# A minibinder against pollen Ole e 1 allergen/extensin

The target was pollen Ole e 1 allergen/extensin.

Target sequence: MTKMIKKGVLALAIIAASPHTLAQYANVEGTYSSPGGLFLQVIVLDIQKGDIAATTTVVQGACSGTVAGLGKVVGRKMTFTPFTKEENGEACTITVEFDKPFKHGKIKGESCMVYSGVACGWEGGTVTKGK

Starting binder sequence: MSKEELEKVKEVLRLLDNEQYEEAKEAFKKLNLEGKKEAVVLQATIGGFDNFDSVIDFQYEMLKIYREDYEEEKKKQ

Computed backbone of the complex, before any changes:
């Protein structure tokens, strides 16, 4: 029983905690857009925990909608819900799947029709981070 | 939210509609946390794209100002 000595578990935990925890969500913050009238703005509230505030806007002709609220990023998936709940709109959730460098995001909404109406919405369109 | 605070939110929206962005920013700063949340759920005016970048930039500025209030509220705990 010469070298079973717990080293692998502690070493992996320390490595995973150090570099990602200190700066993990700094890159999600910013503004994102598409030529097709889809917009996202993200502010990080807690860089370690991934707490965020965000606004997304969709514009398609005469149809438009906006959802703004609080949420969380875990890994490359961000979710947020409205600050102010519309009557019967409490289930609205916006999900954004980012690529690894947080340069592109795919935005999907669930139960958010009250915020845009029936003619447009968040249906998986892609946004690209600006400056 | 009080009716008094709601009127302040409406004033922010009116100033934005008039393209008075600096005045709208100052009015937004005076809102309490609940009023700021309501104002951030701002529908962009889509009637033309001539000033759309300014509206999107203002939405981003509102979030940055909200973060300052969020941090102050955490200190009260």
């Amino acid at each position: 029983m010469t070298k079973m000595i717990k080293k692998g578990v502690l070493a992996l935990a320390i490595i995973a905690a150090s570099p990602h925890t200190l700066a993990q969500y700094a890159n999600v913050e910013g503004t994102y857009s598409s030529p097709g009238g889809l917009f996202l703005q993200v502010i990080v509230l807690d860089i370690q925990k991934g707490d965020i505030a965000a606004t997304t806007t969709v514009v398609q002709g005469a149809c438009s909608g906006t959802v703004a609220g609080l949420g969380k990023v875990v890994g490359r998936k961000m979710t947020f819900t409205p600050f102010t709940k519309e009557e019967n709109g409490e289930a609205c959730t916006i999900t954004v799947e980012f690529d690894k460098p947080f340069k592109h995001g795919k935005i999907k909404g669930e139960s958010c029709m009250v915020y845009s109406g029936v003619a447009c919405g968040w249906e998986g369109g892609t946004v690209t981070k600006g400056k | 939210m009080s009716k008094e605070e709601l009127e302040k939110v409406k004033e922010v929206l009116r100033l934005l509609d008039n393209e008075q962005y600096e005045e709208a920013k100052e009015a937004f700063k005076k809102l309490n946390l609940e009023g700021k949340k309501e104002a951030v759920v701002l529908q962009a005016t889509i009637g033309g794209f001539d000033n759309f970048d300014s509206v999107i930039d203002f939405q981003y500025e509102m979030l940055k100002i909200y973060r300052e209030d969020y941090e102050e509220e955490k200190k009260k705990q």

All structures and all shifts in binding described here were predicted by computation, and none was measured.

## Helix 4 against the target's strands

The first design changed the binder's leucine 63 to methionine. On helix 4, the leucine had rested against the target's Gln41, Ile43, Ala53 and Ala54. Computed binding went down. Methionine kept these contacts except for Gln41, suggesting that a branched side chain filled the spot better than a flexible, straight one.

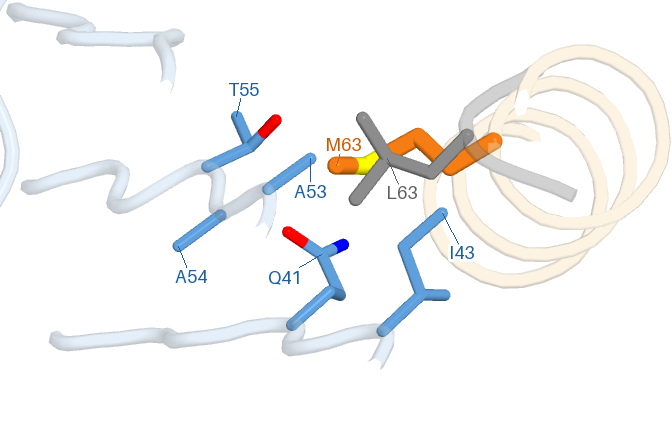
Leucine 63 (gray) to methionine (orange), with the target's Gln41, Ile43, Ala53, Ala54 and Thr55 in blue. Throughout, dashed lines are the polar contacts of just the one model drawn; the text goes by what most predictions agree on, which may be fewer bonds.

Further along the helix came tyrosine 66 to valine, replacing a ring that lay against the target's Leu70 and Phe83. This design came out behind in the prediction. Valine made no lasting contact, probably being too short to reach that hydrophobic pair, and the starting binder remained the parent sequence.

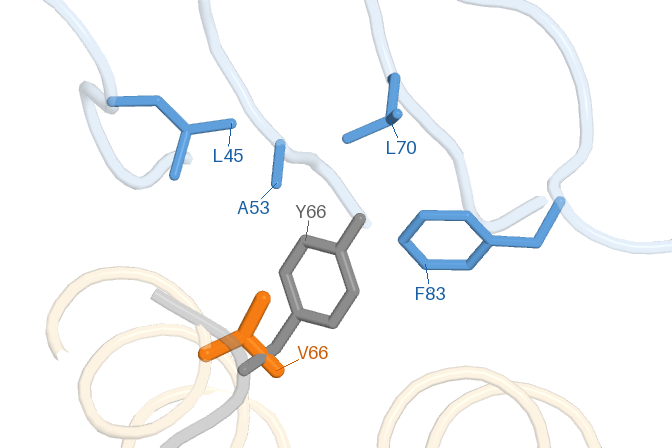
Tyrosine 66 to valine, with the target's Leu45, Ala53, Leu70 and Phe83.

## Nonpolar contacts on helices 3 and 4

On helix 3, the binder's valine touching the target's Phe83 was changed next: valine 41 to tyrosine. Predicted affinity rose, and this design became the parent sequence. The tyrosine reached the target's Thr84, Glu86 and Tyr115, so the gain plausibly came from covering surface beyond valine's reach.

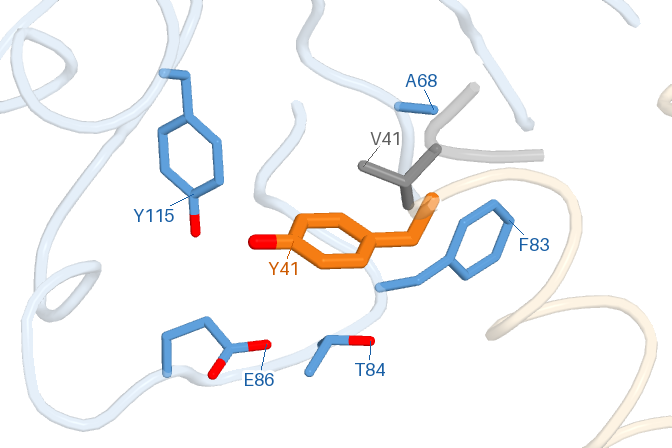
Valine 41 to tyrosine, with the target's Ala68, Phe83, Thr84, Glu86 and Tyr115.

Phenylalanine 52 to leucine altered a helix 4 residue that sat on the target's Phe39, Thr57 and Val59. The change was predicted to be helpful and was carried forward. Leucine kept Phe39 and Val59, while the binder's Ile56 gained contact with the target's Gln41. The smaller side chain may have let the helix settle more comfortably.

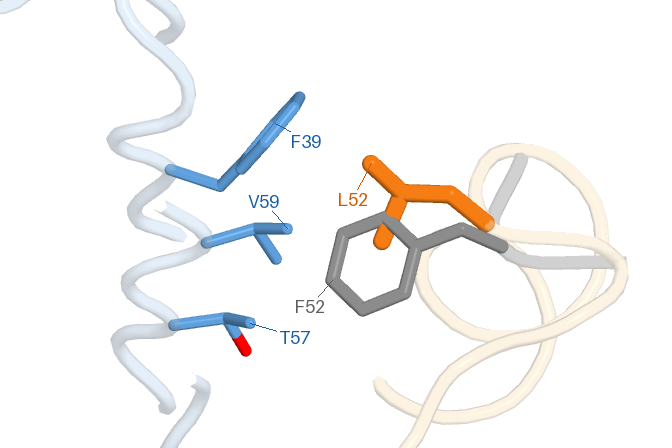
Phenylalanine 52 to leucine, with the target's Phe39, Thr57 and Val59.

## The middle of helix 4

The following design changed glutamine 59 to asparagine. The binder's glutamine had leaned on the target's Thr55 and formed a hydrogen bond to Thr57. Predicted affinity fell. Asparagine has the same amide on a shorter stalk, and it only grazed the target's Gln41 and Thr55, apparently unable to reach the hydrogen bond.

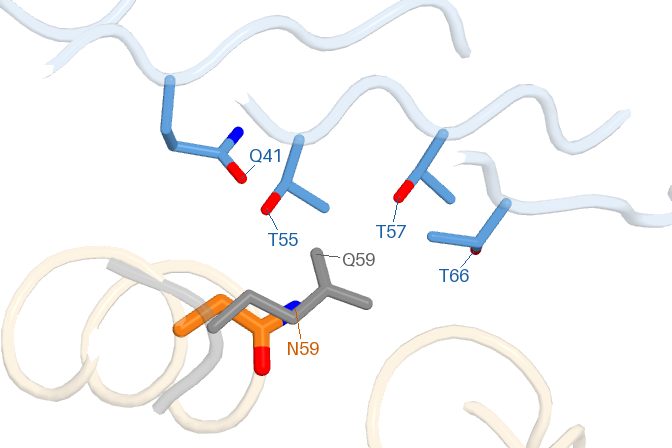
Glutamine 59 to asparagine, with the target's Gln41, Thr55, Thr57 and Thr66.

Glutamine 59 to isoleucine put a nonpolar side chain beside the same threonines. Computed binding dropped below that of the parent sequence. Isoleucine touched Thr55 but could not hydrogen-bond to Thr57. The binder also shifted, separating its Leu52, Ile56 and Tyr60 from the target's Val59, Thr57 and Gly30, respectively. Together, these designs suggested that the position needed both length and a polar tip, and glutamine stayed.

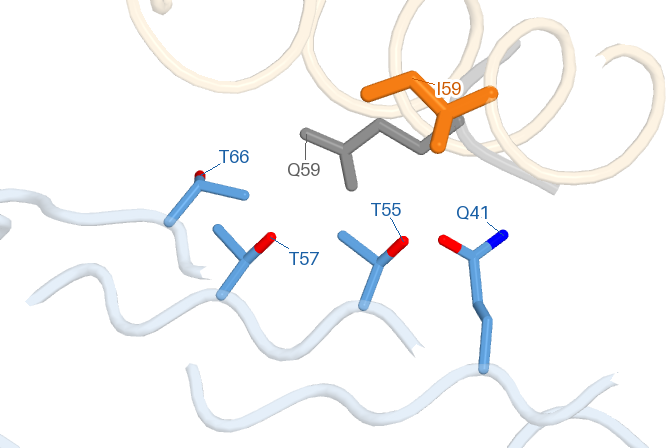
Glutamine 59 to isoleucine, with the target's Gln41, Thr55, Thr57 and Thr66.

Next door, tyrosine 60 to asparagine replaced a ring spread across the target's Gly30, Thr31, Gln41 and Ile43. The change was predicted to be harmful and was dropped. Asparagine merely brushed this surface. The binder's Leu63 traded the target's Gln41 for Phe83, and its Gln59 lost the hydrogen bond to Thr57, so the broad ring may also have steadied its neighbors.

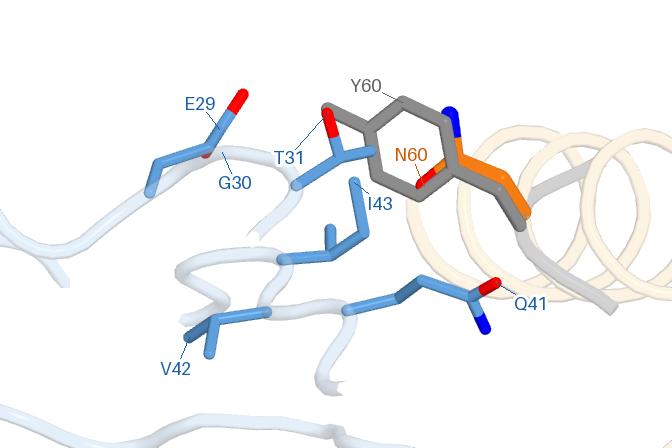
Tyrosine 60 to asparagine, with the target's Glu29, Gly30, Thr31, Gln41, Val42 and Ile43.

## Charged side chains

Helix 3 then received glutamate 38 to aspartate. Although hydrogen-bonded to the target's Thr84 in the starting binder, the glutamate had no stable contact in the parent sequence. Computed binding was essentially unchanged, and glutamate was retained. Aspartate scarcely reached Thr84, and a new hydrogen bond from the binder's Tyr41 to the target's Glu86 brought no evident benefit. Position 38 seemed to contribute little.

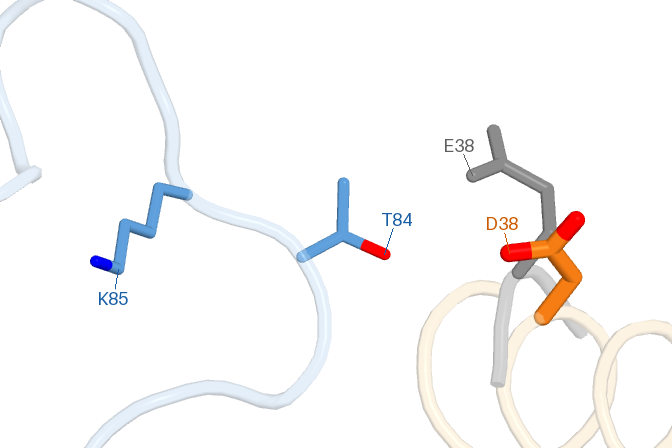
Glutamate 38 to aspartate, with the target's Thr84 and Lys85.

Arginine 67 to glutamate reversed a charge on helix 4. The arginine had formed a salt bridge with the target's Glu29, lain across Ile43 and Leu45, and hydrogen-bonded to the backbone of Val44. Predicted affinity fell sharply, and the design was discarded. It could not be placed reliably on the target, so its contacts were unknown. A likely cause was that attraction to Glu29 had become repulsion.

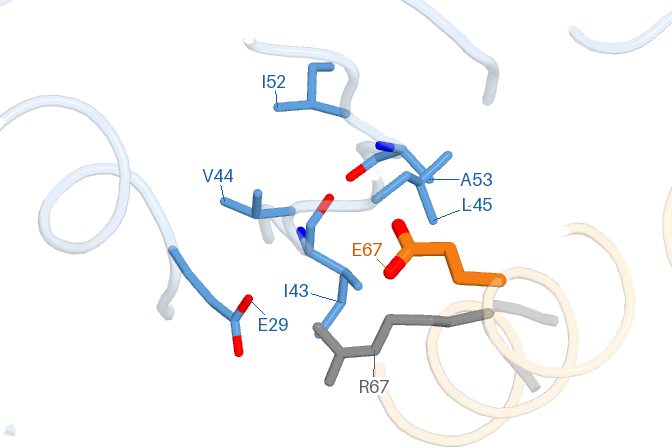
Arginine 67 to glutamate, with the variant overlaid on the earlier pose beside the target's Glu29, Ile43, Val44, Leu45, Ile52 and Ala53.

Arginine 67 to lysine offered a different positive group to the same target residues. This was predicted to be harmless but no improvement, so arginine stayed. Lysine preserved the salt bridge, the nonpolar contacts and the backbone hydrogen bond, while the binder's Tyr41 again gained a hydrogen bond to the target's Glu86. A positive charge on a long side chain appeared to be what mattered.

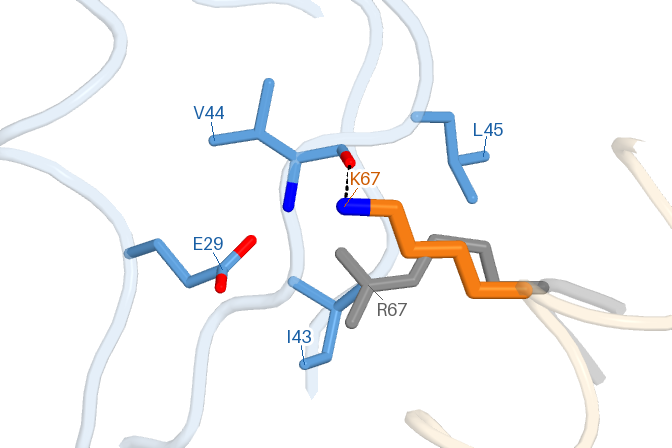
Arginine 67 to lysine, with the target's Glu29, Ile43, Val44 and Leu45.

## The face of helix 3

Valine 40 to methionine lengthened a binder side chain that rested on the target's Phe83. Computed binding went up, making this the new parent sequence. Methionine touched the same residue, so the contacts alone did not explain the gain. It may have fitted the ring more closely, or helped because methionine suits a helix better than valine does.

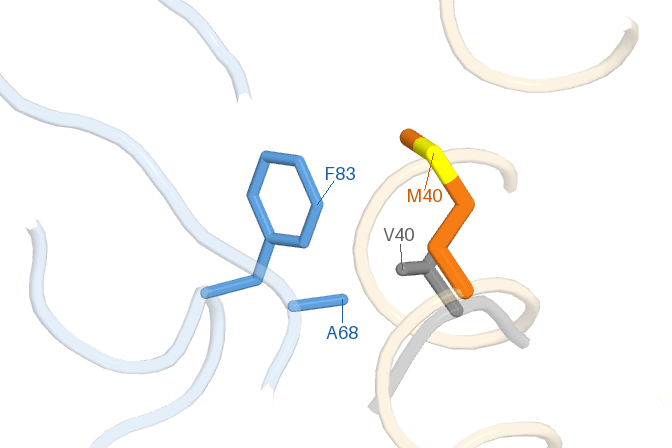
Valine 40 to methionine, with the target's Ala68 and Phe83.

One turn along was alanine 44 to leucine, at a binder position touching the target's Thr66. The design came out about level in the prediction and was not kept. Leucine found no consistent partner, although the binder's Gln43 picked up Thr66 and its Phe49 met the target's Val59. Those gains may simply have offset the lost contact.

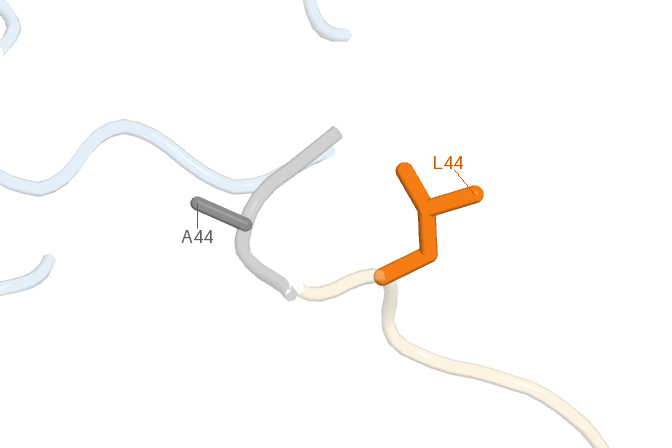
Alanine 44 to leucine, with the old binder overlaid on the new pose and no target residue near enough to draw.

Alanine 44 to tyrosine replaced the same small contact with the target's Thr66. This design came out ahead in the prediction and became the parent sequence. The new ring lay against the target's Tyr115, and the binder's Gln43 again took up Thr66. Since leucine had also produced that Gln43 contact, reaching Tyr115 was the likelier source of the gain.

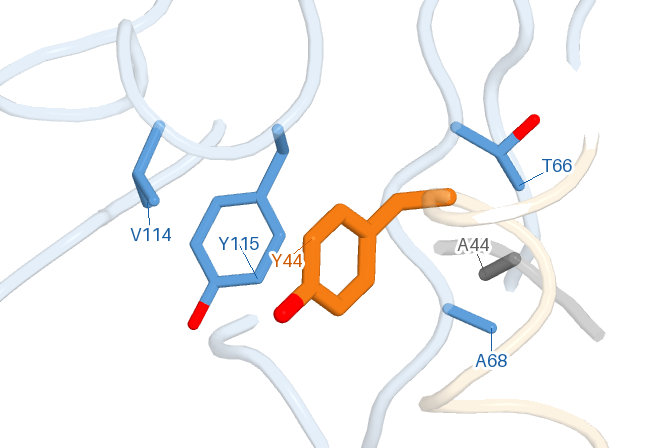
Alanine 44 to tyrosine, with the target's Thr66, Ala68, Val114 and Tyr115.

## Along the strands, from Phe39 to Thr66

Back on helix 4, isoleucine 56 to glutamine changed a residue in contact with the target's Phe39, Gln41 and Thr57. Predicted affinity held steady, and isoleucine was retained. Glutamine kept Phe39 and Gln41 and hydrogen-bonded to the target's Tyr32 backbone, while the binder's Gln59 gained a hydrogen bond to Gln41. These bonds perhaps only repaid the cost of taking polar groups out of water.

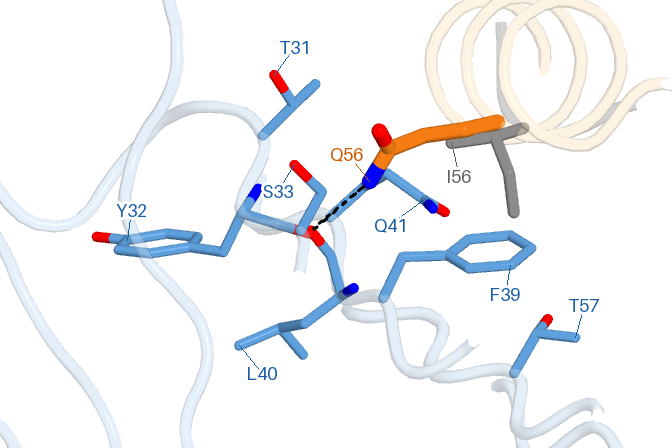
Isoleucine 56 to glutamine, with the target's Thr31, Tyr32, Ser33, Phe39, Leu40, Gln41 and Thr57.

Tyrosine 70 to isoleucine swapped out a helix 4 ring that touched the target's Leu45. The change was predicted to be neutral and was not adopted. Isoleucine still met Leu45, although the binder's Tyr66 no longer did. Nonpolar contact without a ring seemed sufficient here.

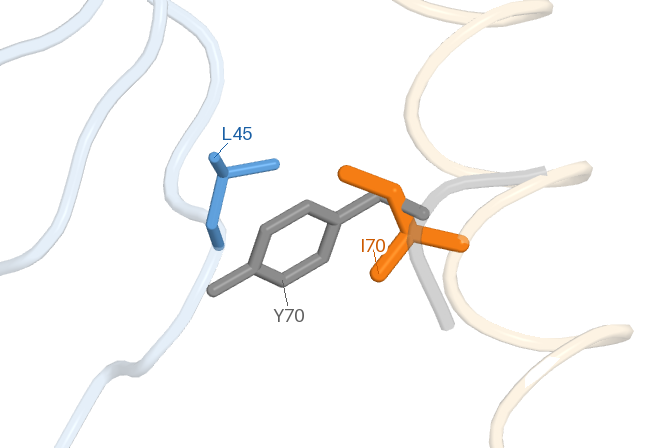
Tyrosine 70 to isoleucine, with the target's Leu45.

On helix 3, glutamine 43 to alanine trimmed the binder side chain that sat against the target's Thr66. Computed binding went down steeply, and the change was rejected. Alanine had no persistent contact. The binder's Tyr44 took up Thr66, while its Tyr41 lost both a contact with the target's Pro82 and a hydrogen bond to Tyr115. The glutamine may therefore have helped position this whole stretch of helix.

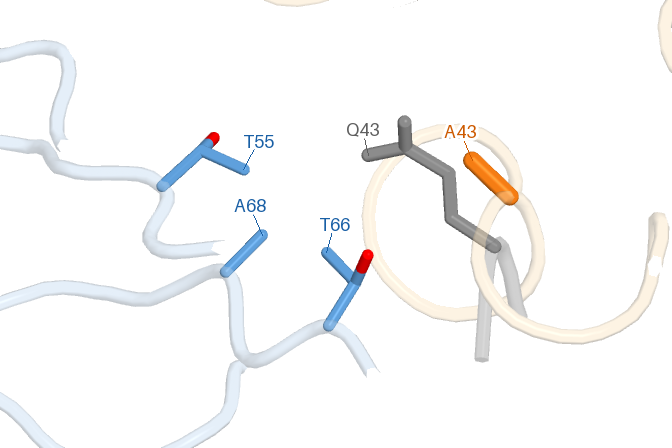
Glutamine 43 to alanine, with the target's Thr55, Thr66 and Ala68.

## The whole interface

The best design combined valine 40 to methionine, valine 41 to tyrosine, phenylalanine 52 to leucine and alanine 44 to tyrosine. It came out far ahead of the starting binder in the prediction, with a confidently modelled interface.

Final binder sequence: MSKEELEKVKEVLRLLDNEQYEEAKEAFKKLNLEGKKEAMYLQYTIGGFDNLDSVIDFQYEMLKIYREDYEEEKKKQ

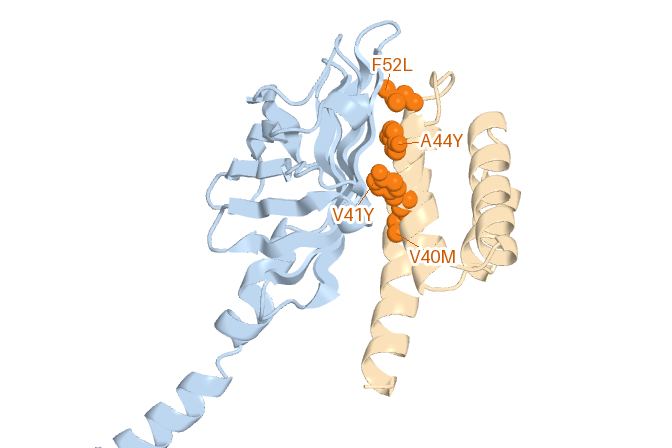
The final complex, with the target pale blue, the binder pale orange and the changed side chains as orange spheres.

On the binder's helix 4, the predictions favored a long, positive side chain at position 67, either arginine or lysine, facing the target's Glu29. They favored tyrosine at 60 over the target's Gly30 and Thr31, tyrosine at 66 against Leu70 and Phe83, and glutamine at 59 to reach Thr57. Leucine was preferred to phenylalanine at 52 and to methionine at 63.

On helix 3, they favored methionine at 40 against the target's Phe83, tyrosines at 41 and 44 against Tyr115, and glutamine at 43 against Thr66. Binder positions 38, 56 and 70 tolerated the alternatives tried.

Above all, the predictions argued against a negative charge at binder position 67 or trimming Gln43 to alanine. They also disfavored small replacements for Tyr60 and Tyr66, and any tested side chain at 59 that gave up the hydrogen bond to the target's Thr57.